# Designing a minibinder against the toxin RelE

The binder covered a stretch of RelE that ran from a helix bearing leucine and phenylalanine, across largely nonpolar strands, to a loop carrying both acidic and basic side chains. RelE is an addiction module toxin from Pseudomonadota.

Target sequence: MPKSNTKKGVIYTETFKLTARNLLNFLSTSVEEPKEVLNKQLDEFEKKVVVFPESCQISPDLLELGCDRYRECITRDGYRILYSYDTEQEELTAHVILSKRQSVIQCLFERLIAL

Starting binder, with 68 residues and two helices: SPLIQYQLAQANGLYALIREDILEKYSRKLKEAGGDSEERKRLIEEMESNLGKAKKLYQETVKSILAQ

Predicted structure:
């Protein structure tokens, strides 16, 4: 697995790994190279935030719920990676990867409309 | 199904993250408020409102995932 190890600049939480594993399982039903799809998202994410840790906006959906610590990186393919940056320790931590255009509110709305 | 399991993992992870962040944020704000009883009451009500919104959204999301 070419991208299983954390690069020095980003820590991946156990919650992130769980969401990534379940994304891989889902992709394996529809995509020939699920690990390559995931690795592409991680490379894009790391390239952006390692250089500019605070370049992404704080997640508006989480801010509405009173949670102001997490930023969201939206990849070109539409995946959303929630991360935080500790300015004191200079540590980037990735917490969750969501499928394309997934917000807490948007996900519920799309599910209701699809019925 | 792999789709259902993936969606549940997303919902569970996101809910845990939101809940813990709200609790930590308001614990810090309550310490900063000190003996100001009006501010403490306001903060507790705000925290409870935000926790309730998060729980309701989580429950609705799980229900939608399982109904598919």
């Amino acid at each position: 697995m070419p991208k299983s190890n954390t690069k020095k600049g980003v820590i991946y939480t156990e919650t992130f790994k769980l969401t990534a594993r379940n994304l891989l399982n889902f992709l394996s039903t529809s995509v020939e190279e699920p690990k390559e799809v995931l690795n592409k998202q991680l490379d894009e994410f790391e390239k952006k935030v390692v250089v500019f840790p605070e370049s992404c906006q704080i997640s508006p959906d989480l801010l509405e719920l009173g949670c102001d610590r997490y930023r969201e990186c939206i990849t070109r393919d539409g995946y959303r990676i929630l991360y935080s940056y500790d300015t004191e320790q200079e540590e980037l931590t990735a917490h969750v990867i969501l499928s394309k255009r997934q917000s807490v509110i948007q996900c519920l709305f799309e599910r209701l409309i699809a019925l | 199904s792999p789709l259902i399991q993936y969606q549940l993992a997303q919902a569970n992870g996101l809910y845990a993250l939101i809940r813990e962040d709200i609790l930590e944020k308001y614990s810090r704000k309550l310490k900063e408020a000190g003996g100001d009883s009006e501010e403490r009451k306001r903060l507790i009500e705000e925290m409870e409102s935000n926790l309730g919104k998060a729980k309701k959204l989580y429950q609705e999301t799980v229900k939608s995932i399982l109904a598919q």

All structures and outcomes here were computed, and none was measured in an assay. Each candidate carried replacements in the binder and was compared with the baseline, the best design up to that point.

## Candidate 1: L3F+Y6K

L3F+Y6K was predicted to impair binding. In the first helix, Leu3 had touched target Phe26, while Tyr6 lay against target Asn22, Leu23 and Phe26 and hydrogen-bonded to the Ser99 backbone. The candidate could not be placed reliably, but charged lysine may have been a poor substitute for the ring.

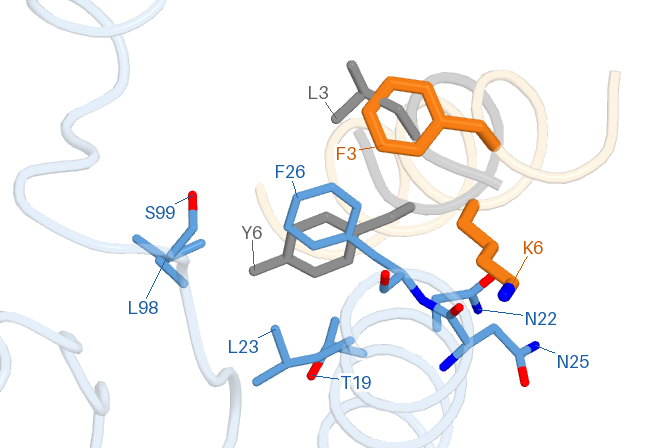
L3F+Y6K is laid onto the earlier pose, with old side chains gray, new ones orange, and target residues including Leu23 and Phe26 blue. Only one of the repeated predictions is pictured each time, with dashes for its possible hydrogen bonds; the text follows the consensus of the predictions, so the two can differ.

## Candidate 2: Q10Y+I65W

With Q10Y+I65W, the modelled interaction got weaker. Gln10 had contacted target Leu98 and hydrogen-bonded to the Ser99 backbone, whereas Ile65, in the second helix, only grazed target Arg111. Losing the glutamine amide was a possible cause, although no dependable pose emerged.

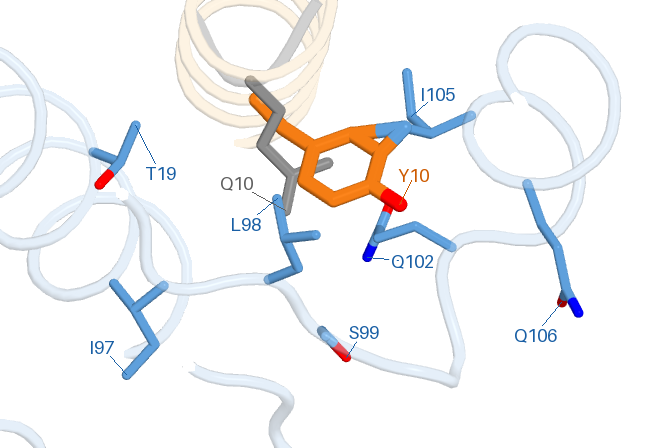
Q10Y is shown with target Ile97, Leu98 and Ser99.

## Candidate 3: Q5I+Y6F+A9Y

Q5I+Y6F+A9Y left predicted binding about the same, and the baseline stood. All three original residues had touched target Asn22, Gln5 only faintly. Phenylalanine kept the ring of Tyr6 without its hydroxyl, suggesting that the ring mattered more, but the accompanying replacements and an uncertain pose limited that inference.

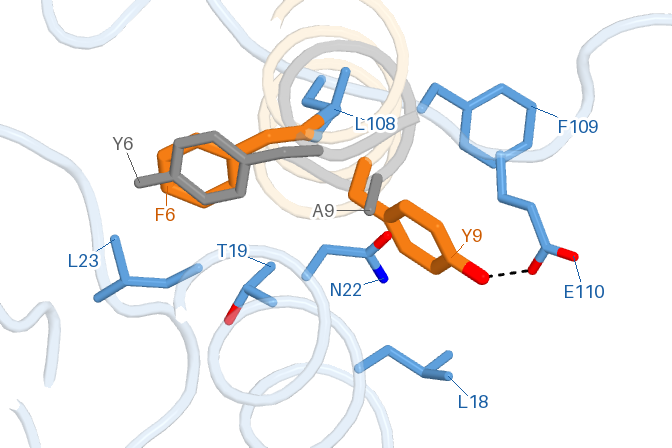
Y6F and A9Y are shown with target Thr19, Asn22 and Leu23.

## Candidate 4: Y6I+N50S+L57Y

Y6I+N50S+L57Y weakened the modelled interaction. In the second helix, Asn50 had lacked a consistent partner and Leu57 had only brushed target Leu108. Removing the well-engaged Tyr6 ring therefore seemed the likeliest cause, though the new contacts could not be established.

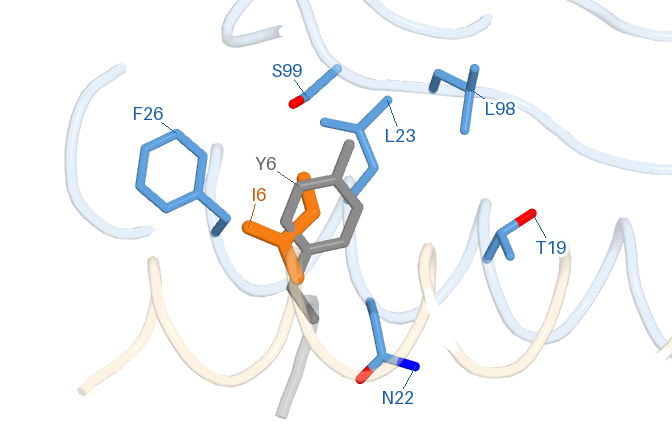
Y6I is shown with target Asn22, Leu23 and Phe26.

## Candidate 5: Y6W+N50F

Y6W+N50F was predicted to improve binding greatly and became the baseline. Trp6 lost the tyrosine's hydrogen bond but kept its neighbours and also reached target Thr19, Ile97 and Leu98. The larger indole plausibly filled the space between the target's helix and strand more fully. Phe50 lightly touched target Leu65 and may have contributed too.

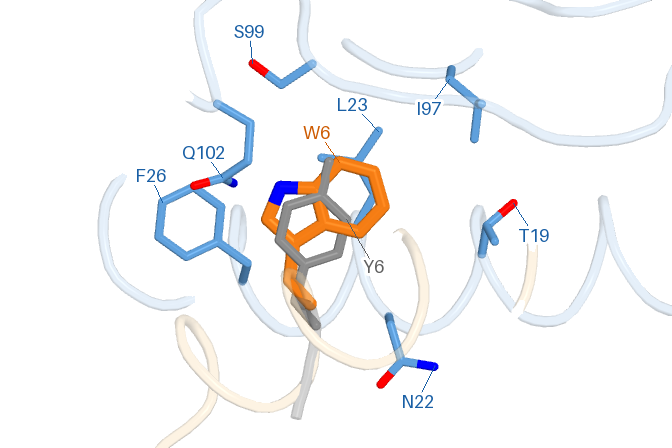
Y6W is shown with target Thr19, Leu23, Phe26 and Ile97.

## Candidate 6: I22L+E60A+T61S

The modelled interaction got stronger with I22L+E60A+T61S, and all three were carried forward. Ile22 had made no lasting contact, but the differently branched Leu22 met Gly66 in the target's loop. Ala60, like the glutamate before it, only grazed target Leu108, and Ser61 gave up threonine's close fit against target Ile105 and Leu108. The new loop contact may have outweighed that loss.

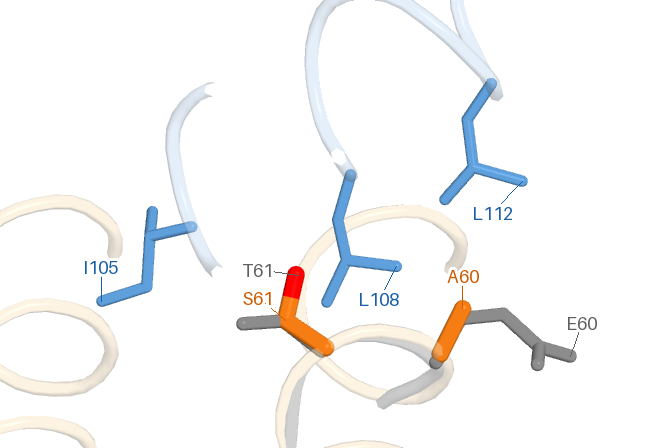
E60A and T61S are shown with target Ile105, Leu108 and Leu112.

## Candidate 7: L3Y+L14F+L57Q

L3Y+L14F+L57Q was predicted to impair binding severely. In the baseline, Leu3 rested against target Phe26, Leu14 against target Phe109, and Leu57 against target Phe109 and Leu112. Bulkier rings and a polar amide may have disrupted these hydrophobic contacts, but there was no trustworthy pose to check.

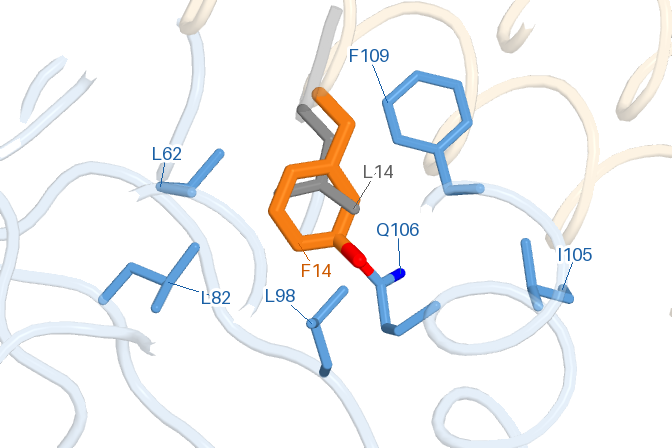
L14F is shown with target Leu62, Leu98 and Phe109.

## Candidate 8: D21R+F50N

D21R+F50N made the modelled interaction much weaker. Asp21 had formed a salt bridge with target Arg69, and Phe50 had covered target Leu65 and Gly66. Both interactions vanished as the binder shifted, and Leu22 and Lys25 also lost target Gly66. Charge repulsion and the missing ring probably combined to loosen the hold on the loop.

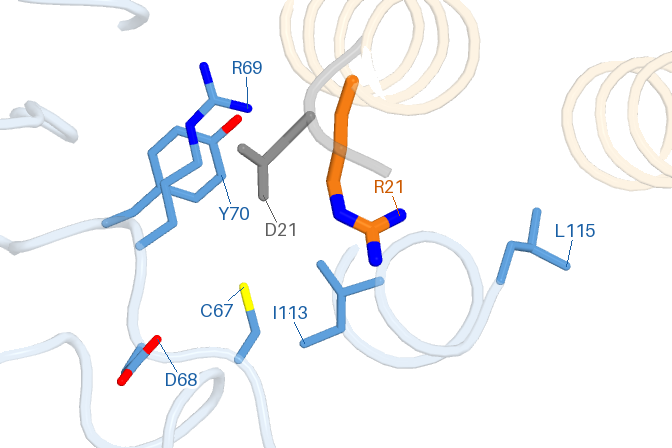
D21R is shown with target Arg69, Tyr70, Ile113 and Leu115.

## Candidate 9: E24W+F50M

E24W+F50M was predicted to impair binding. Trp24 lay against target Arg69 but could not reproduce Glu24's salt bridge to it. Met50 only skimmed target Leu65, and Leu22 lost target Gly66, suggesting that flexible methionine supported this patch less well than phenylalanine.

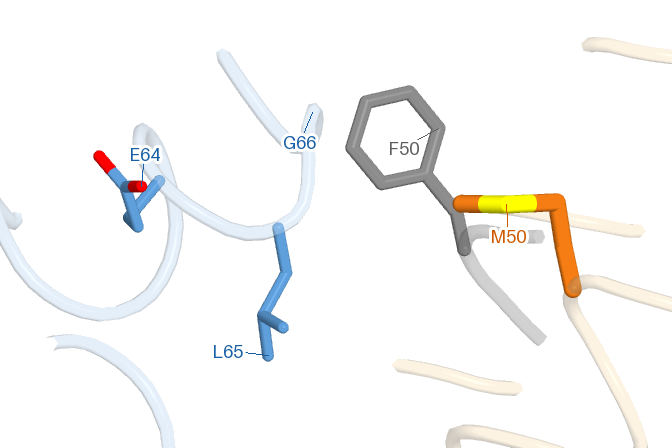
F50M is shown with target Glu64, Leu65 and Gly66.

## Candidate 10: G13Y+F50N

The modelled interaction weakened with G13Y+F50N. Gly13 had scarcely met target Thr15 and Val96, whereas Tyr13 reached target Leu18 and Thr19. Asn50 kept target Leu65 but lost Gly66. The added tyrosine either fitted poorly or failed to offset the loss of Phe50.

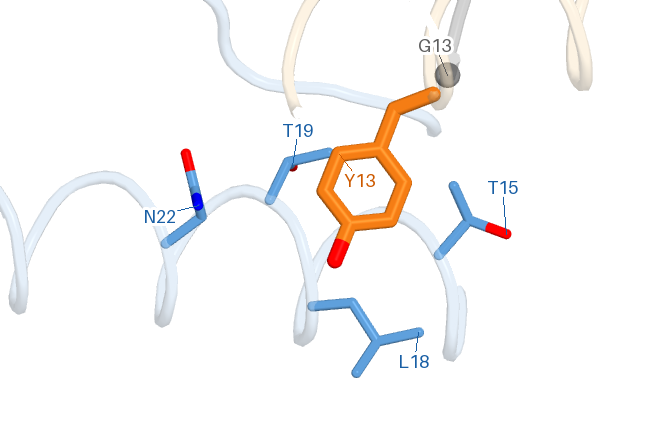
G13Y is shown with target Thr15, Leu18 and Thr19.

## Candidate 11: W6V+L57V

W6V+L57V reduced the predicted binding strength. Val57 retained leucine's contacts with target Phe109 and Leu112. Val6 still touched target Asn22, Leu23 and Phe26 but no longer reached Ser99, to which binder Gln10 also lost its hydrogen bond. Valine was probably too short to span helix and strand.

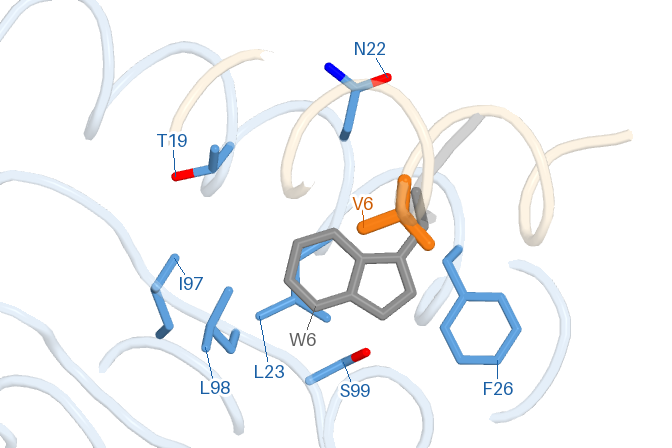
W6V is shown with target Asn22, Leu23, Phe26 and Ser99.

## Candidate 12: D21A+E24R

With D21A+E24R, predicted binding was essentially unchanged, and the baseline was kept. Both salt bridges to target Arg69 disappeared. Ala21 still contacted target Cys67 and Tyr70, while Arg24 only brushed the latter. Close fit at position 21 may therefore have mattered more than negative charge.

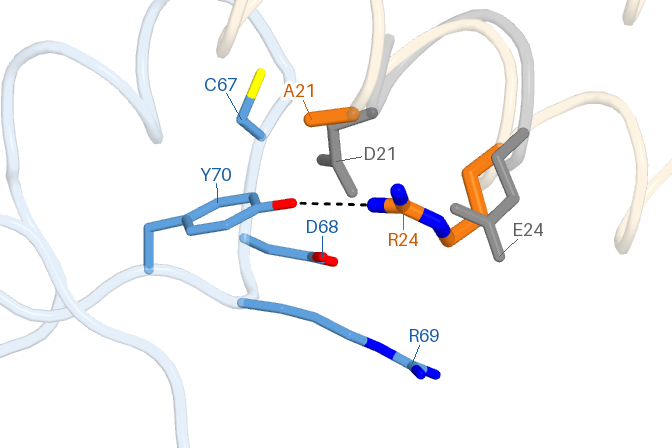
D21A+E24R is shown with target Cys67, Asp68, Arg69 and Tyr70.

## Candidate 13: W6I+K25H+K53F

W6I+K25H+K53F sharply weakened the modelled interaction. Besides the indole at position 6, it removed Lys53, which had leaned on target Leu65, and Lys25, which had hydrogen-bonded to the backbone of target Gly66 and paired with Asp68. Shorter, mostly neutral histidine was unlikely to do the same, but without a reliable pose the cause remained open.

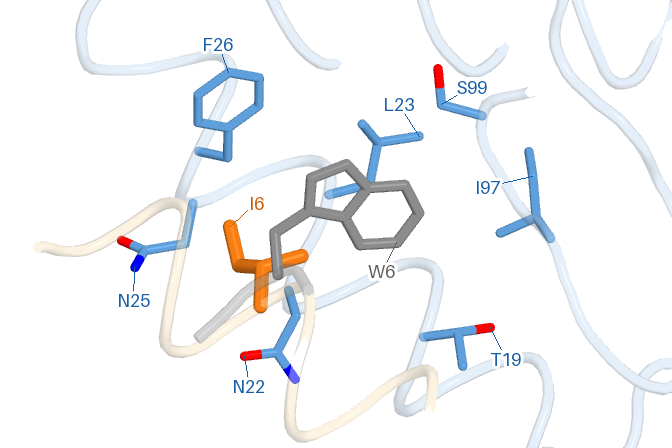
W6I is laid onto the earlier pose beside target Leu23, Phe26 and Ile97.

## Candidate 14: Q10Y+A11W

Q10Y+A11W was predicted to impair binding greatly. Tyr10 contacted target Val96 and Leu98 but lacked glutamine's hydrogen bond to the Ser99 backbone. Trp11 pressed against target Ile105, which alanine had hardly reached. Together with candidate 2, this suggested that aromatic bulk was a poor exchange for a well-placed amide.

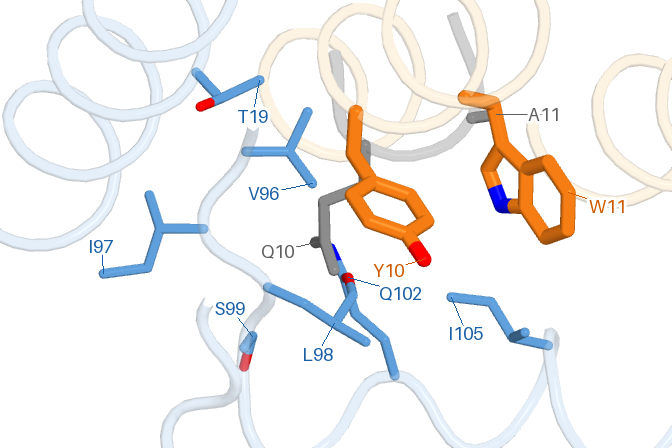
Q10Y+A11W is shown with target Val96, Leu98, Ser99 and Ile105.

## Candidate 15: G13Y+F50T

The modelled interaction got much weaker with G13Y+F50T. Unlike glycine, Tyr13 reached target Leu18 and Thr19 and hydrogen-bonded to Asn22, which binder Ala9 no longer touched. Thr50 lost target Gly66 and only grazed Leu65. Since candidate 10 differed only at position 50, threonine appeared even less suitable there than asparagine, at least alongside Tyr13.

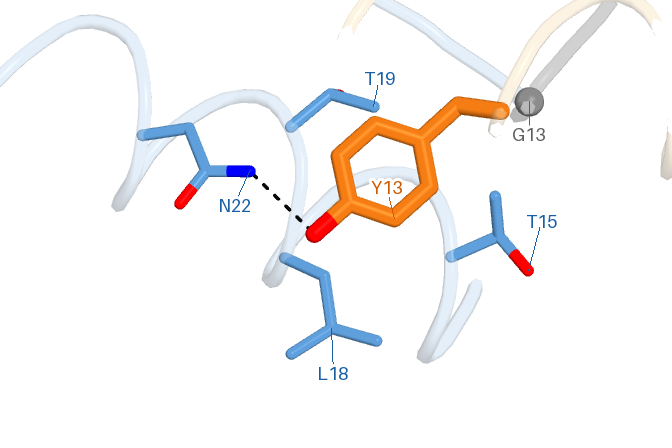
G13Y is shown with target Leu18, Thr19 and Asn22.

## Candidate 16: I18V+L23H

I18V+L23H was predicted to improve binding, and both replacements were kept. Ile18 had loosely touched target Leu62, Leu65 and Cys67, whereas Val18 settled against the latter two. Asp21 also gained a hydrogen bond to target Tyr70. Binder position 23 made no stable contact before or after, so a snugger fit of the smaller valine was the likelier explanation.

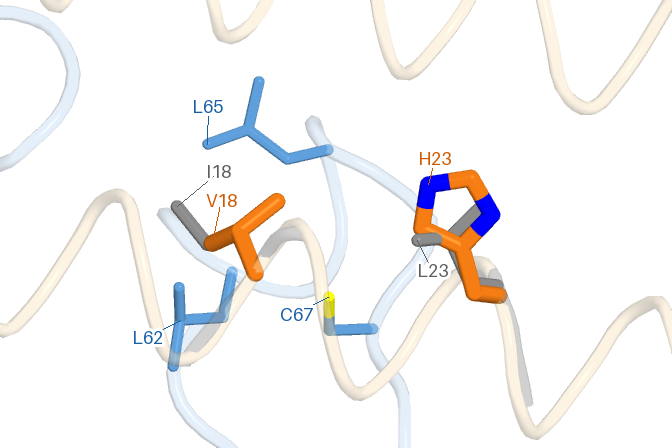
I18V+L23H is shown with target Leu62, Leu65 and Cys67.

## What the predictions favor

Candidate 16 was the best design overall, with predicted binding far stronger than at the start and a confidently modelled interface. It carried Y6W+I18V+I22L+L23H+N50F+E60A+T61S.

Final sequence: SPLIQWQLAQANGLYALVREDLHEKYSRKLKEAGGDSEERKRLIEEMESFLGKAKKLYQASVKSILAQ

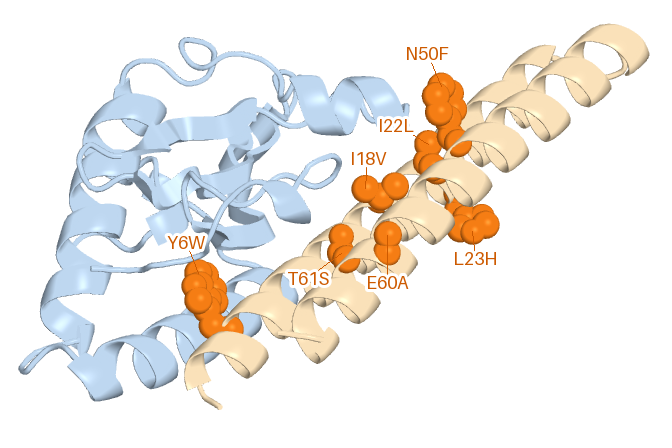
The final complex is shown with the target pale blue, the binder pale orange, and side chains that differ from the start as orange spheres.

Because replacements always came in groups, individual preferences remain inferences. At one end of the site, the predictions favored a large aromatic residue, Trp6, spanning the target's helix and strand, along with the Gln10 amide bonded to the backbone of target Ser99. Leucines at binder positions 3, 14 and 17 supplied nonpolar contacts with target Phe26, Leu98 and Tyr70, respectively.

At the other end, around target Leu65 to Cys67, they favored compact Val18, aliphatic Leu22 and aromatic Phe50, with positively charged Lys25 beside target Asp68. The salt bridges to target Arg69 appeared dispensable.

The predictions argued against aliphatic or charged residues at binder position 6, tyrosine at 10 or 13, arginine at 21, and giving up the ring at 50.